The target was a peptidase M15A C-terminal domain-containing protein from Bacteroidota.

Target sequence: MGFDEQFAPSQDVINNLRLLCENVLQPLRESLGRGVFVNSGYRAPRTNEAVGGSRTSQHLTGQAADIEVGHLTIEQLYQRIKNSGLPFDQLIQEFDQWVHVSYTAAGGRKQCLRAVRENGKVKYIPD

Starting nanobody, numbered sequentially along the chain: QVQLVESGGALVQPGGSLRLSCAASGFTDILSTMRWYRQAPGKEREWVAGINSIGGIASYEDSVKGRFTISRDDARNTVYLQMNSLKPEDTAVYYCAKKVTTSGKYAETYWGQGTQVTVSS

Co-folded model of the target and the binder:
Amino acid sequence: MGFDEQFAPSQDVINNLRLLCENVLQPLRESLGRGVFVNSGYRAPRTNEAVGGSRTSQHLTGQAADIEVGHLTIEQLYQRIKNSGLPFDQLIQEFDQWVHVSYTAAGGRKQCLRAVRENGKVKYIPD
Amino acid sequence: QVQLVESGGALVQPGGSLRLSCAASGFTDILSTMRWYRQAPGKEREWVAGINSIGGIASYEDSVKGRFTISRDDARNTVYLQMNSLKPEDTAVYYCAKKVTTSGKYAETYWGQGTQVTVSS
Repeated sequence: MGFDEQFAPSQDVINNLRLLCENVLQPLRESLGRGVFVNSGYRAPRTNEAVGGSRTSQHLTGQAADIEVGHLTIEQLYQRIKNSGLPFDQLIQEFDQWVHVSYTAAGGRKQCLRAVRENGKVKYIPD
Repeated sequence: QVQLVESGGALVQPGGSLRLSCAASGFTDILSTMRWYRQAPGKEREWVAGINSIGGIASYEDSVKGRFTISRDDARNTVYLQMNSLKPEDTAVYYCAKKVTTSGKYAETYWGQGTQVTVSS
């Protein structure tokens, strides 16, 4: 059974998703000329907990997406966004499996991280 | 044992339609994505469309957006690719893939064996 709260996001979450798309994902798609696959976007609290997400995750507010682009490696996608003028808040190269990117209307940190495994534990390394 | 089985590939004329199916069995994941890829002769496999398991968000490669629709039937553990307005350049073997993420730490991709789609006059 799915989590019912996942299907009824607040208006604030909907607005955040729109801003993320307008300011980051759509311009990225246009720059690449290729489709962007969104692995994960908004995650309601129970859904986020079930998948092991942080209680402070920007997925909880609709401010983040985990993405891939079919013609790029994860590293190429990460570097493309990192070296872009796109107004992201957080950019994370996660395990060579996807790129996490977020946007906030209040202004972005432009924080770049890499998620790696060290002895089975997740570690976030500043980049 | 996990398995993905594609079906529905056929020969069609340009402008025609097909619906591909991908039946998934043996999976117990919570967080995953289902994807369609295609590979034309002599070319690398390319992503076509994807849908996530949470929220059901569909994404498309630009060359198929507006013509292809990915959908899912959770009761049958099946994902579909409705392909409309088919063009000769859509000719390829279409592969279903499932990417499973465990606790946000590790991902593994499982592949079907493919189904042939041929678009020619």

All structures here were modeled, and every effect on binding is a prediction rather than a measurement.

The first trial made the replacement Y106->D in the binder's CDR3, where the tyrosine rested against target R117. The variant ranked about level with the start, which remained the running best. The aspartate formed a salt bridge with R117, but the backbone of binder K105 lost its hydrogen bond to that arginine, so gain and loss may have canceled.

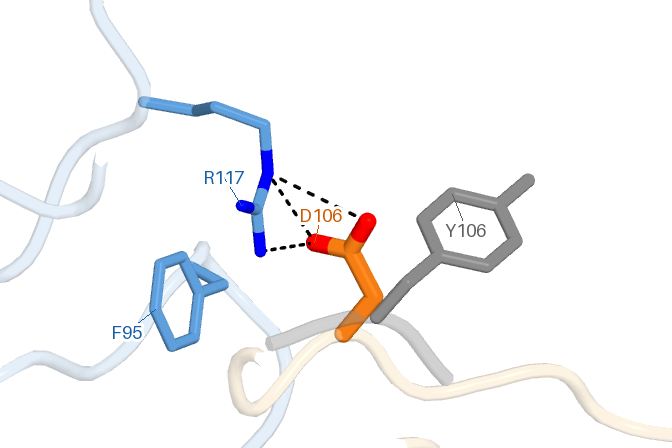
Y106->D near target F95 and R117, with the old side chain gray, the new one orange and target residues blue. Only one of the repeated predictions is pictured each time, with dashes for its possible hydrogen bonds; the discussion ignores those that don't recur across predictions.

Trial 2 combined R35->N in CDR1 with A107->D in CDR3. The arginine had lain against target F37, hydrogen-bonded to N39 and formed a salt bridge with E68, while the alanine touched target Q97 and W98. The pair was predicted to weaken binding greatly, and no reliable pose emerged. Asparagine cannot keep a salt bridge, and aspartate may be costly beside a tryptophan ring, so either could have been responsible.

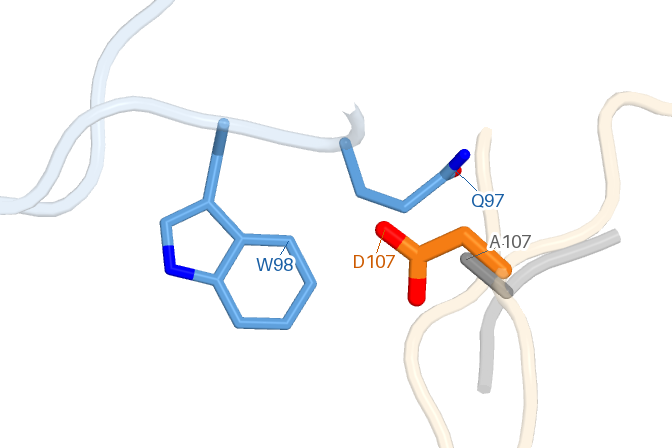
A107->D beside target Q97 and W98.

Trial 3 paired N52->L in CDR2 with G104->I in CDR3. The asparagine had hydrogen-bonded to the backbone of target N39, and the glycine grazed target V51. This variant ranked far worse and could not be placed with confidence. Leucine lacks a hydrogen-bonding side chain, and a branched isoleucine might have strained the loop.

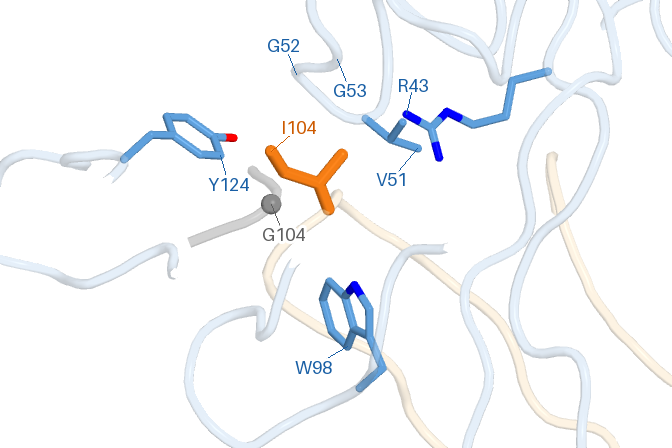
G104->I among target V51, G52, G53 and W98.

In trial 4, S59->W in CDR2 accompanied A107->S. Binder S59 had sat against target F37 and hydrogen-bonded to the backbone of V38, while the alanine met target Q97 and W98. Much weaker binding was predicted. The pose was uncertain, but tryptophan plausibly did not fit where serine approached the target backbone so closely.

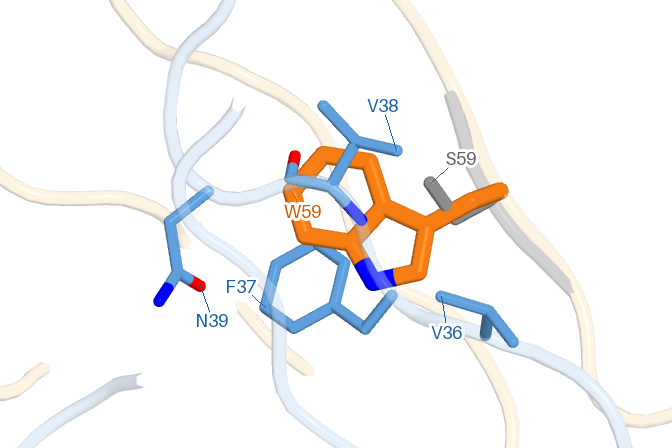
S59->W laid onto the earlier pose, beside target F37, V38 and N39.

Trial 5 tested L31->S, at a CDR1 leucine in contact with target V51. It was predicted to be harmless but no improvement, and was not kept. Serine only brushed V51, and the backbone bond from binder K105 to target R117 disappeared. Neither contact appeared essential.

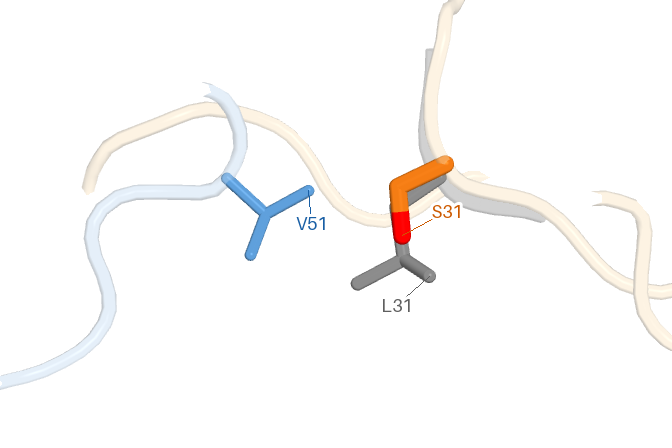
L31->S next to target V51.

Trial 6 made I54->L and G104->A. The CDR2 isoleucine had leaned on target Q6 and T47, and the glycine scarcely reached target V51. The ranking hardly moved, so the start stayed in place. Leucine kept only the T47 contact, while the alanine's backbone hydrogen-bonded to target R117. These modest changes in shape seemed easy to accommodate.

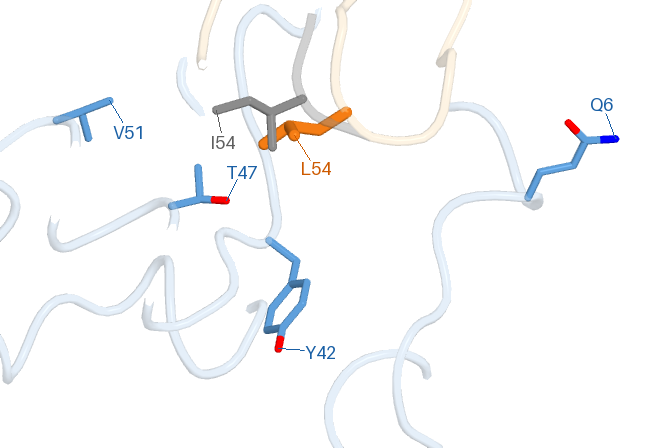
I54->L near target Q6, Y42 and T47.

Trial 7 joined I54->L to L31->F, altering the side chains that met target Q6 and T47 and target V51, respectively. The combination ranked far worse and gave no dependable pose. Since I54->L had been tolerated in trial 6, suspicion fell on the phenylalanine, whose ring may have been too bulky beside V51.

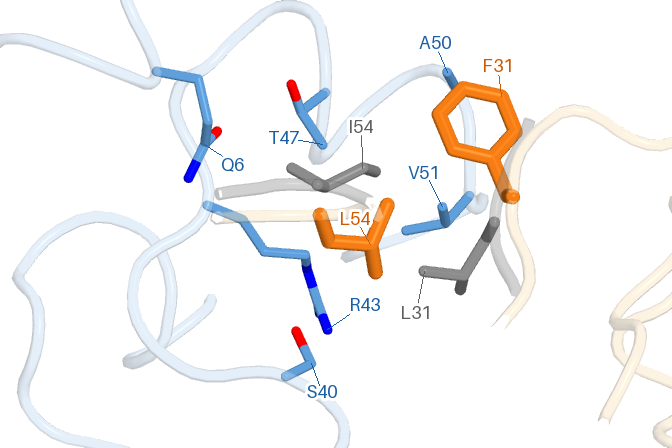
I54->L and L31->F with target Q6, T47, A50 and V51.

Trial 8 introduced S59->R and Y106->K, replacing the serine at target F37 and V38 and the tyrosine on target R117. The variant was predicted to bind more weakly, and its placement was unresolved. Arginine may have disrupted the serine's short-range hydrogen bond, and lysine would have brought a like charge toward R117.

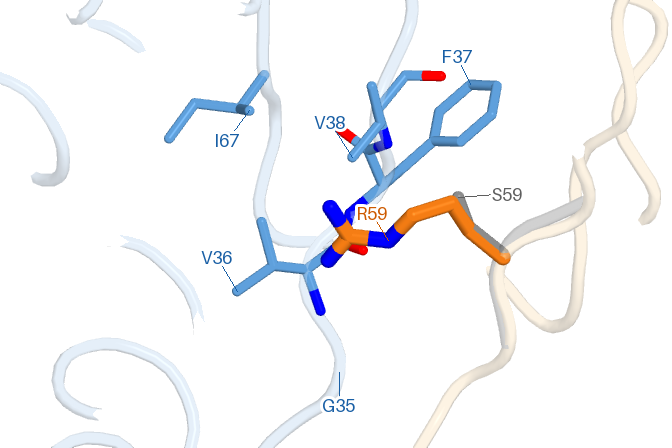
S59->R laid onto the earlier pose, near target V36, F37 and V38.

In trial 9, T33->K in CDR1 came with S103->G in CDR3. The threonine had nestled against target F37 and N39, whereas the serine only skimmed target V51. Together they were predicted to be very harmful. With no trustworthy pose, crowding by the long lysine and extra loop flexibility from glycine both remained possible causes.

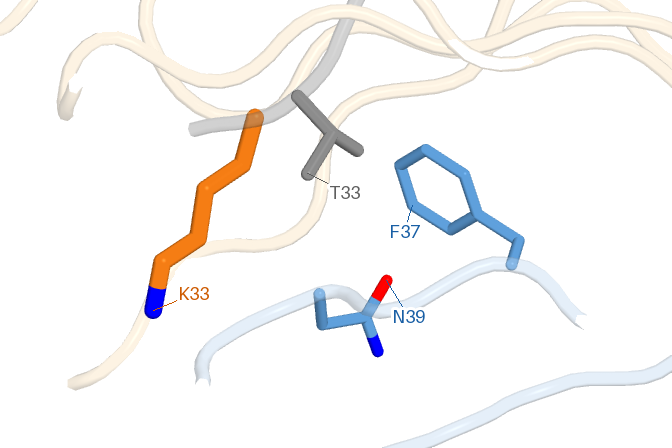
T33->K beside target F37 and N39.

Trial 10 combined G55->R, at a CDR2 glycine in faint contact with target F7, and Y106->F, at the tyrosine on target R117. It ranked far worse, with no convincing pose. Position 106 had already tolerated a more drastic change, so the arginine was the likelier cause, perhaps through its length or positive charge.

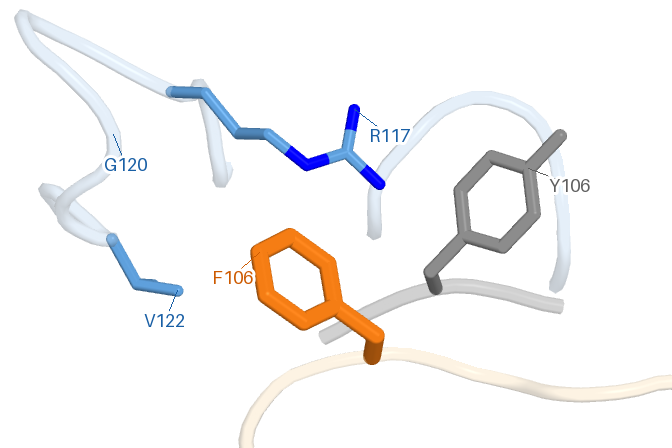
Y106->F near target R117, G120 and V122.

Trial 11 made the single replacement K105->L in CDR3, where the lysine had engaged target R117 through a backbone hydrogen bond. It was predicted to strengthen binding and became the running best. Leucine preserved that bond and added contacts with target F95 and W98. These aromatic residues probably suited a hydrophobic neighbor better than a charged one.

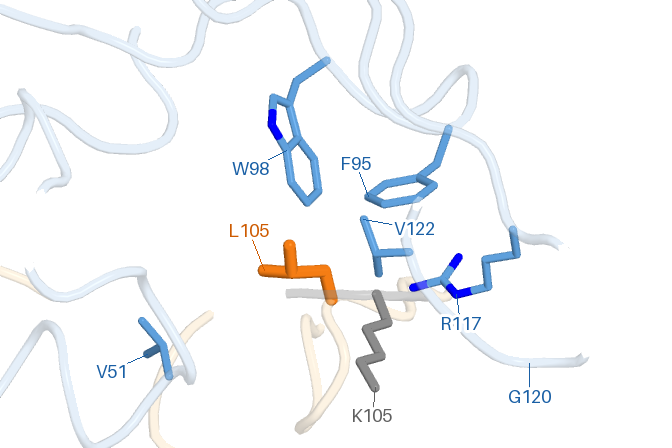
K105->L among target V51, F95, W98 and R117.

On that background, trial 12 tested G50->A and K99->T. The CDR2 glycine had lightly touched target F37. The CDR3 lysine had formed a salt bridge with target E68 and hydrogen bonds to the backbone and side chain of target Q97. Predicted binding fell sharply, and no pose was reliable. Threonine likely could not sustain that network, although the alanine's added methyl may also have mattered.

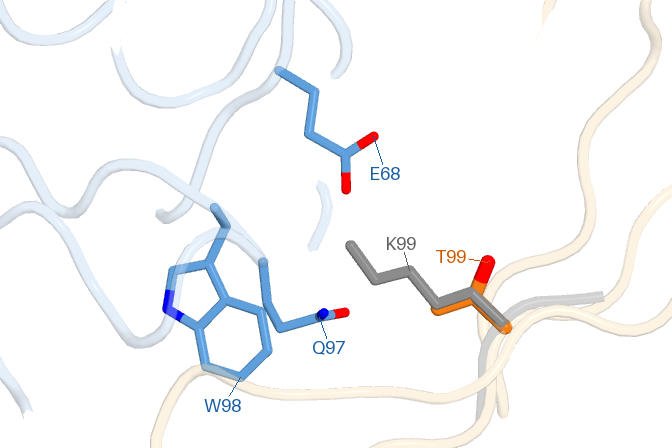
K99->T laid onto the earlier pose, with target E68, Q97 and W98.

Trial 13 made S59->L alone, removing the serine that contacted target F37 and the V38 backbone. It ranked far worse than the running best. No pose was secure, but this time the loss belonged to position 59. Leucine, like tryptophan and arginine before it, was larger and lacked the hydroxyl, suggesting a tight site that needed a small hydrogen-bonding residue.

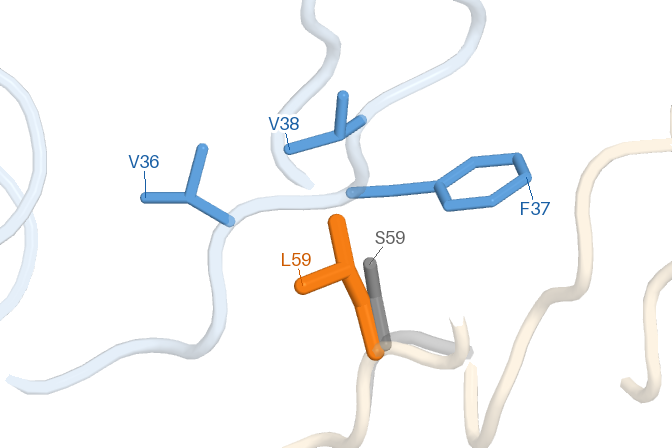
S59->L laid onto the earlier pose, beside target V36, F37 and V38.

Trial 14 brought I54->Y to the position facing target Q6 and T47, and Y106->Q to the one facing target R117. Predicted binding was essentially unchanged, and neither was retained. The new tyrosine kept both contacts, and glutamine lay against R117 and hydrogen-bonded to it. Binder T101 and A107 also gained packing on target V51 and W98, respectively, so added contacts did not guarantee a better rank.

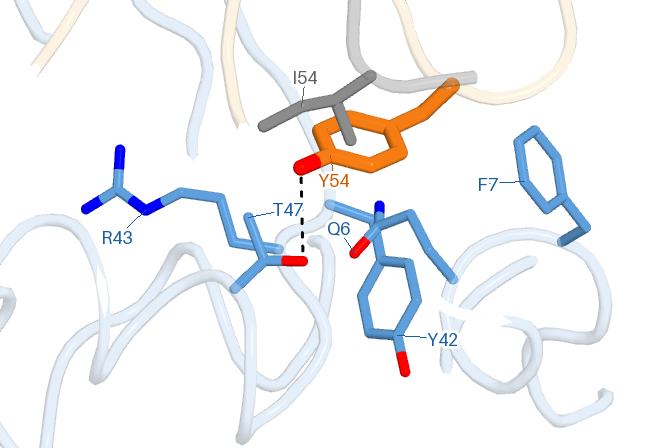
I54->Y near target Q6, Y42 and T47.

Trial 15 paired I54->S with K99->N, replacing the isoleucine on target Q6 and T47 and the lysine linking target E68 and Q97. The variant was predicted to bind far more weakly and had no well-defined pose. Given the tolerance of position 54, loss of the lysine's charge and reach was the likelier explanation, though it was never tested alone.

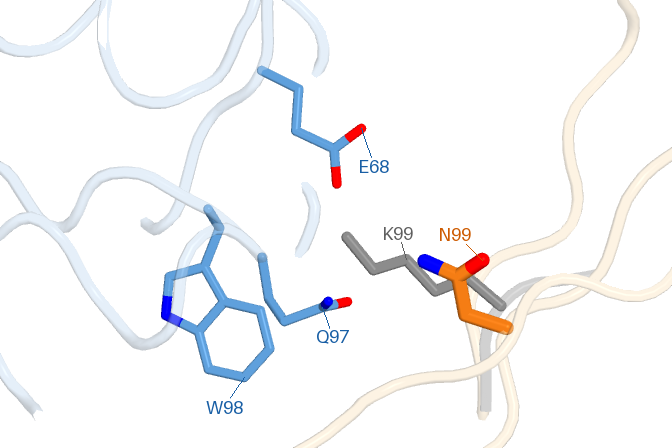
K99->N laid onto the earlier pose, with target E68, Q97 and W98.

Trial 16 made G55->E and T101->V. In the running best, the glycine barely reached target F7 and the CDR3 threonine only grazed target W98. The pair ranked better, and both were carried forward. Glutamate hydrogen-bonded to the backbone of target G41 and Y42, while valine settled against target V51 and W98. Binder D62 also gained hydrogen bonds to the backbone of target R34 and G35. A carboxylate can accept bonds from backbone amides, as the earlier arginine could not, and valine trades a hydroxyl for a methyl in nonpolar surroundings. Either or both may have helped.

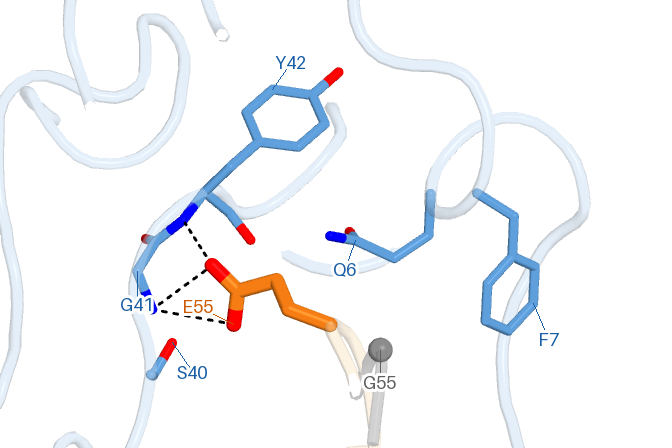
G55->E beside target F7, G41 and Y42.

Trial 17 combined S53->I and I54->N in CDR2. The serine had made marginal contact with target F7, and the isoleucine at 54 rested on target Q6. The pair was predicted to be helpful and became the running best. Neither new residue held a steady contact with the target, so their own contacts did not explain the gain. Binder N52 regained its hydrogen bond to the backbone of target N39, which hinted at an indirect effect on loop shape.

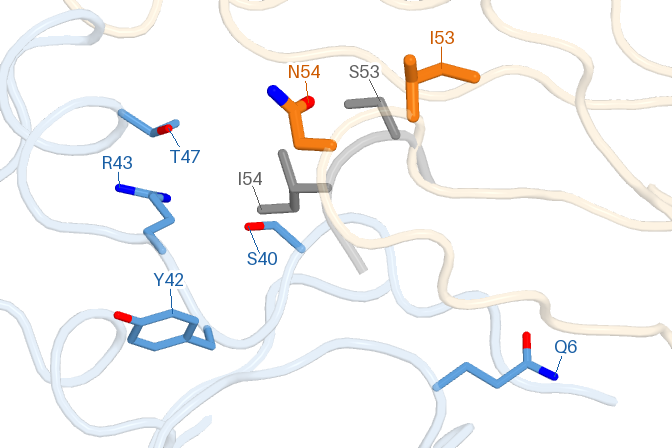
S53->I and I54->N near target Q6, Y42 and T47.

The best design overall carried S53->I, I54->N, G55->E, T101->V and K105->L. It ranked far better than the start, and its interface was predicted with moderate confidence.

Final sequence: QVQLVESGGALVQPGGSLRLSCAASGFTDILSTMRWYRQAPGKEREWVAGININEGIASYEDSVKGRFTISRDDARNTVYLQMNSLKPEDTAVYYCAKKVVTSGLYAETYWGQGTQVTVSS

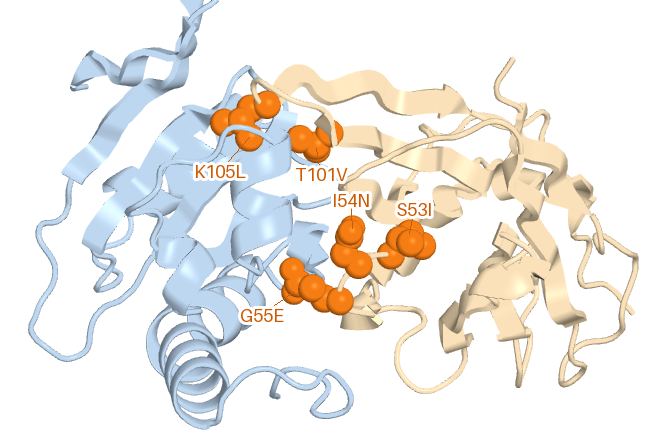
The final complex, with the target pale blue, the binder pale orange and side chains that differ from the start as orange spheres.

The predictions favored a binder that fitted closely along the target strand from F37 to N39, using compact polar residues at binder T33, N52 and S59. They also favored long, positive side chains at binder R35 and K99, both paired with target E68. Of these positions, only S59 was tested alone. Binder framework residues added contacts that were never varied, with W47 against target F37, and E61 and D62 forming salt bridges to target R34 and R29.

Around that core, the predictions favored leucine at binder 105 and, as a pair, valine at 101 and glutamate at 55. The two hydrophobic residues met the patch formed by target V51, F95 and W98, and the glutamate met the backbone of target G41 and Y42. Binder positions 54 and 106 accepted varied side chains. The predictions argued against enlarging binder S59 and, less directly, against removing the charges at 35 and 99, losing the hydrogen bond at 52, adding bulk at 31 or 104, or placing long positive side chains at 33 or 55.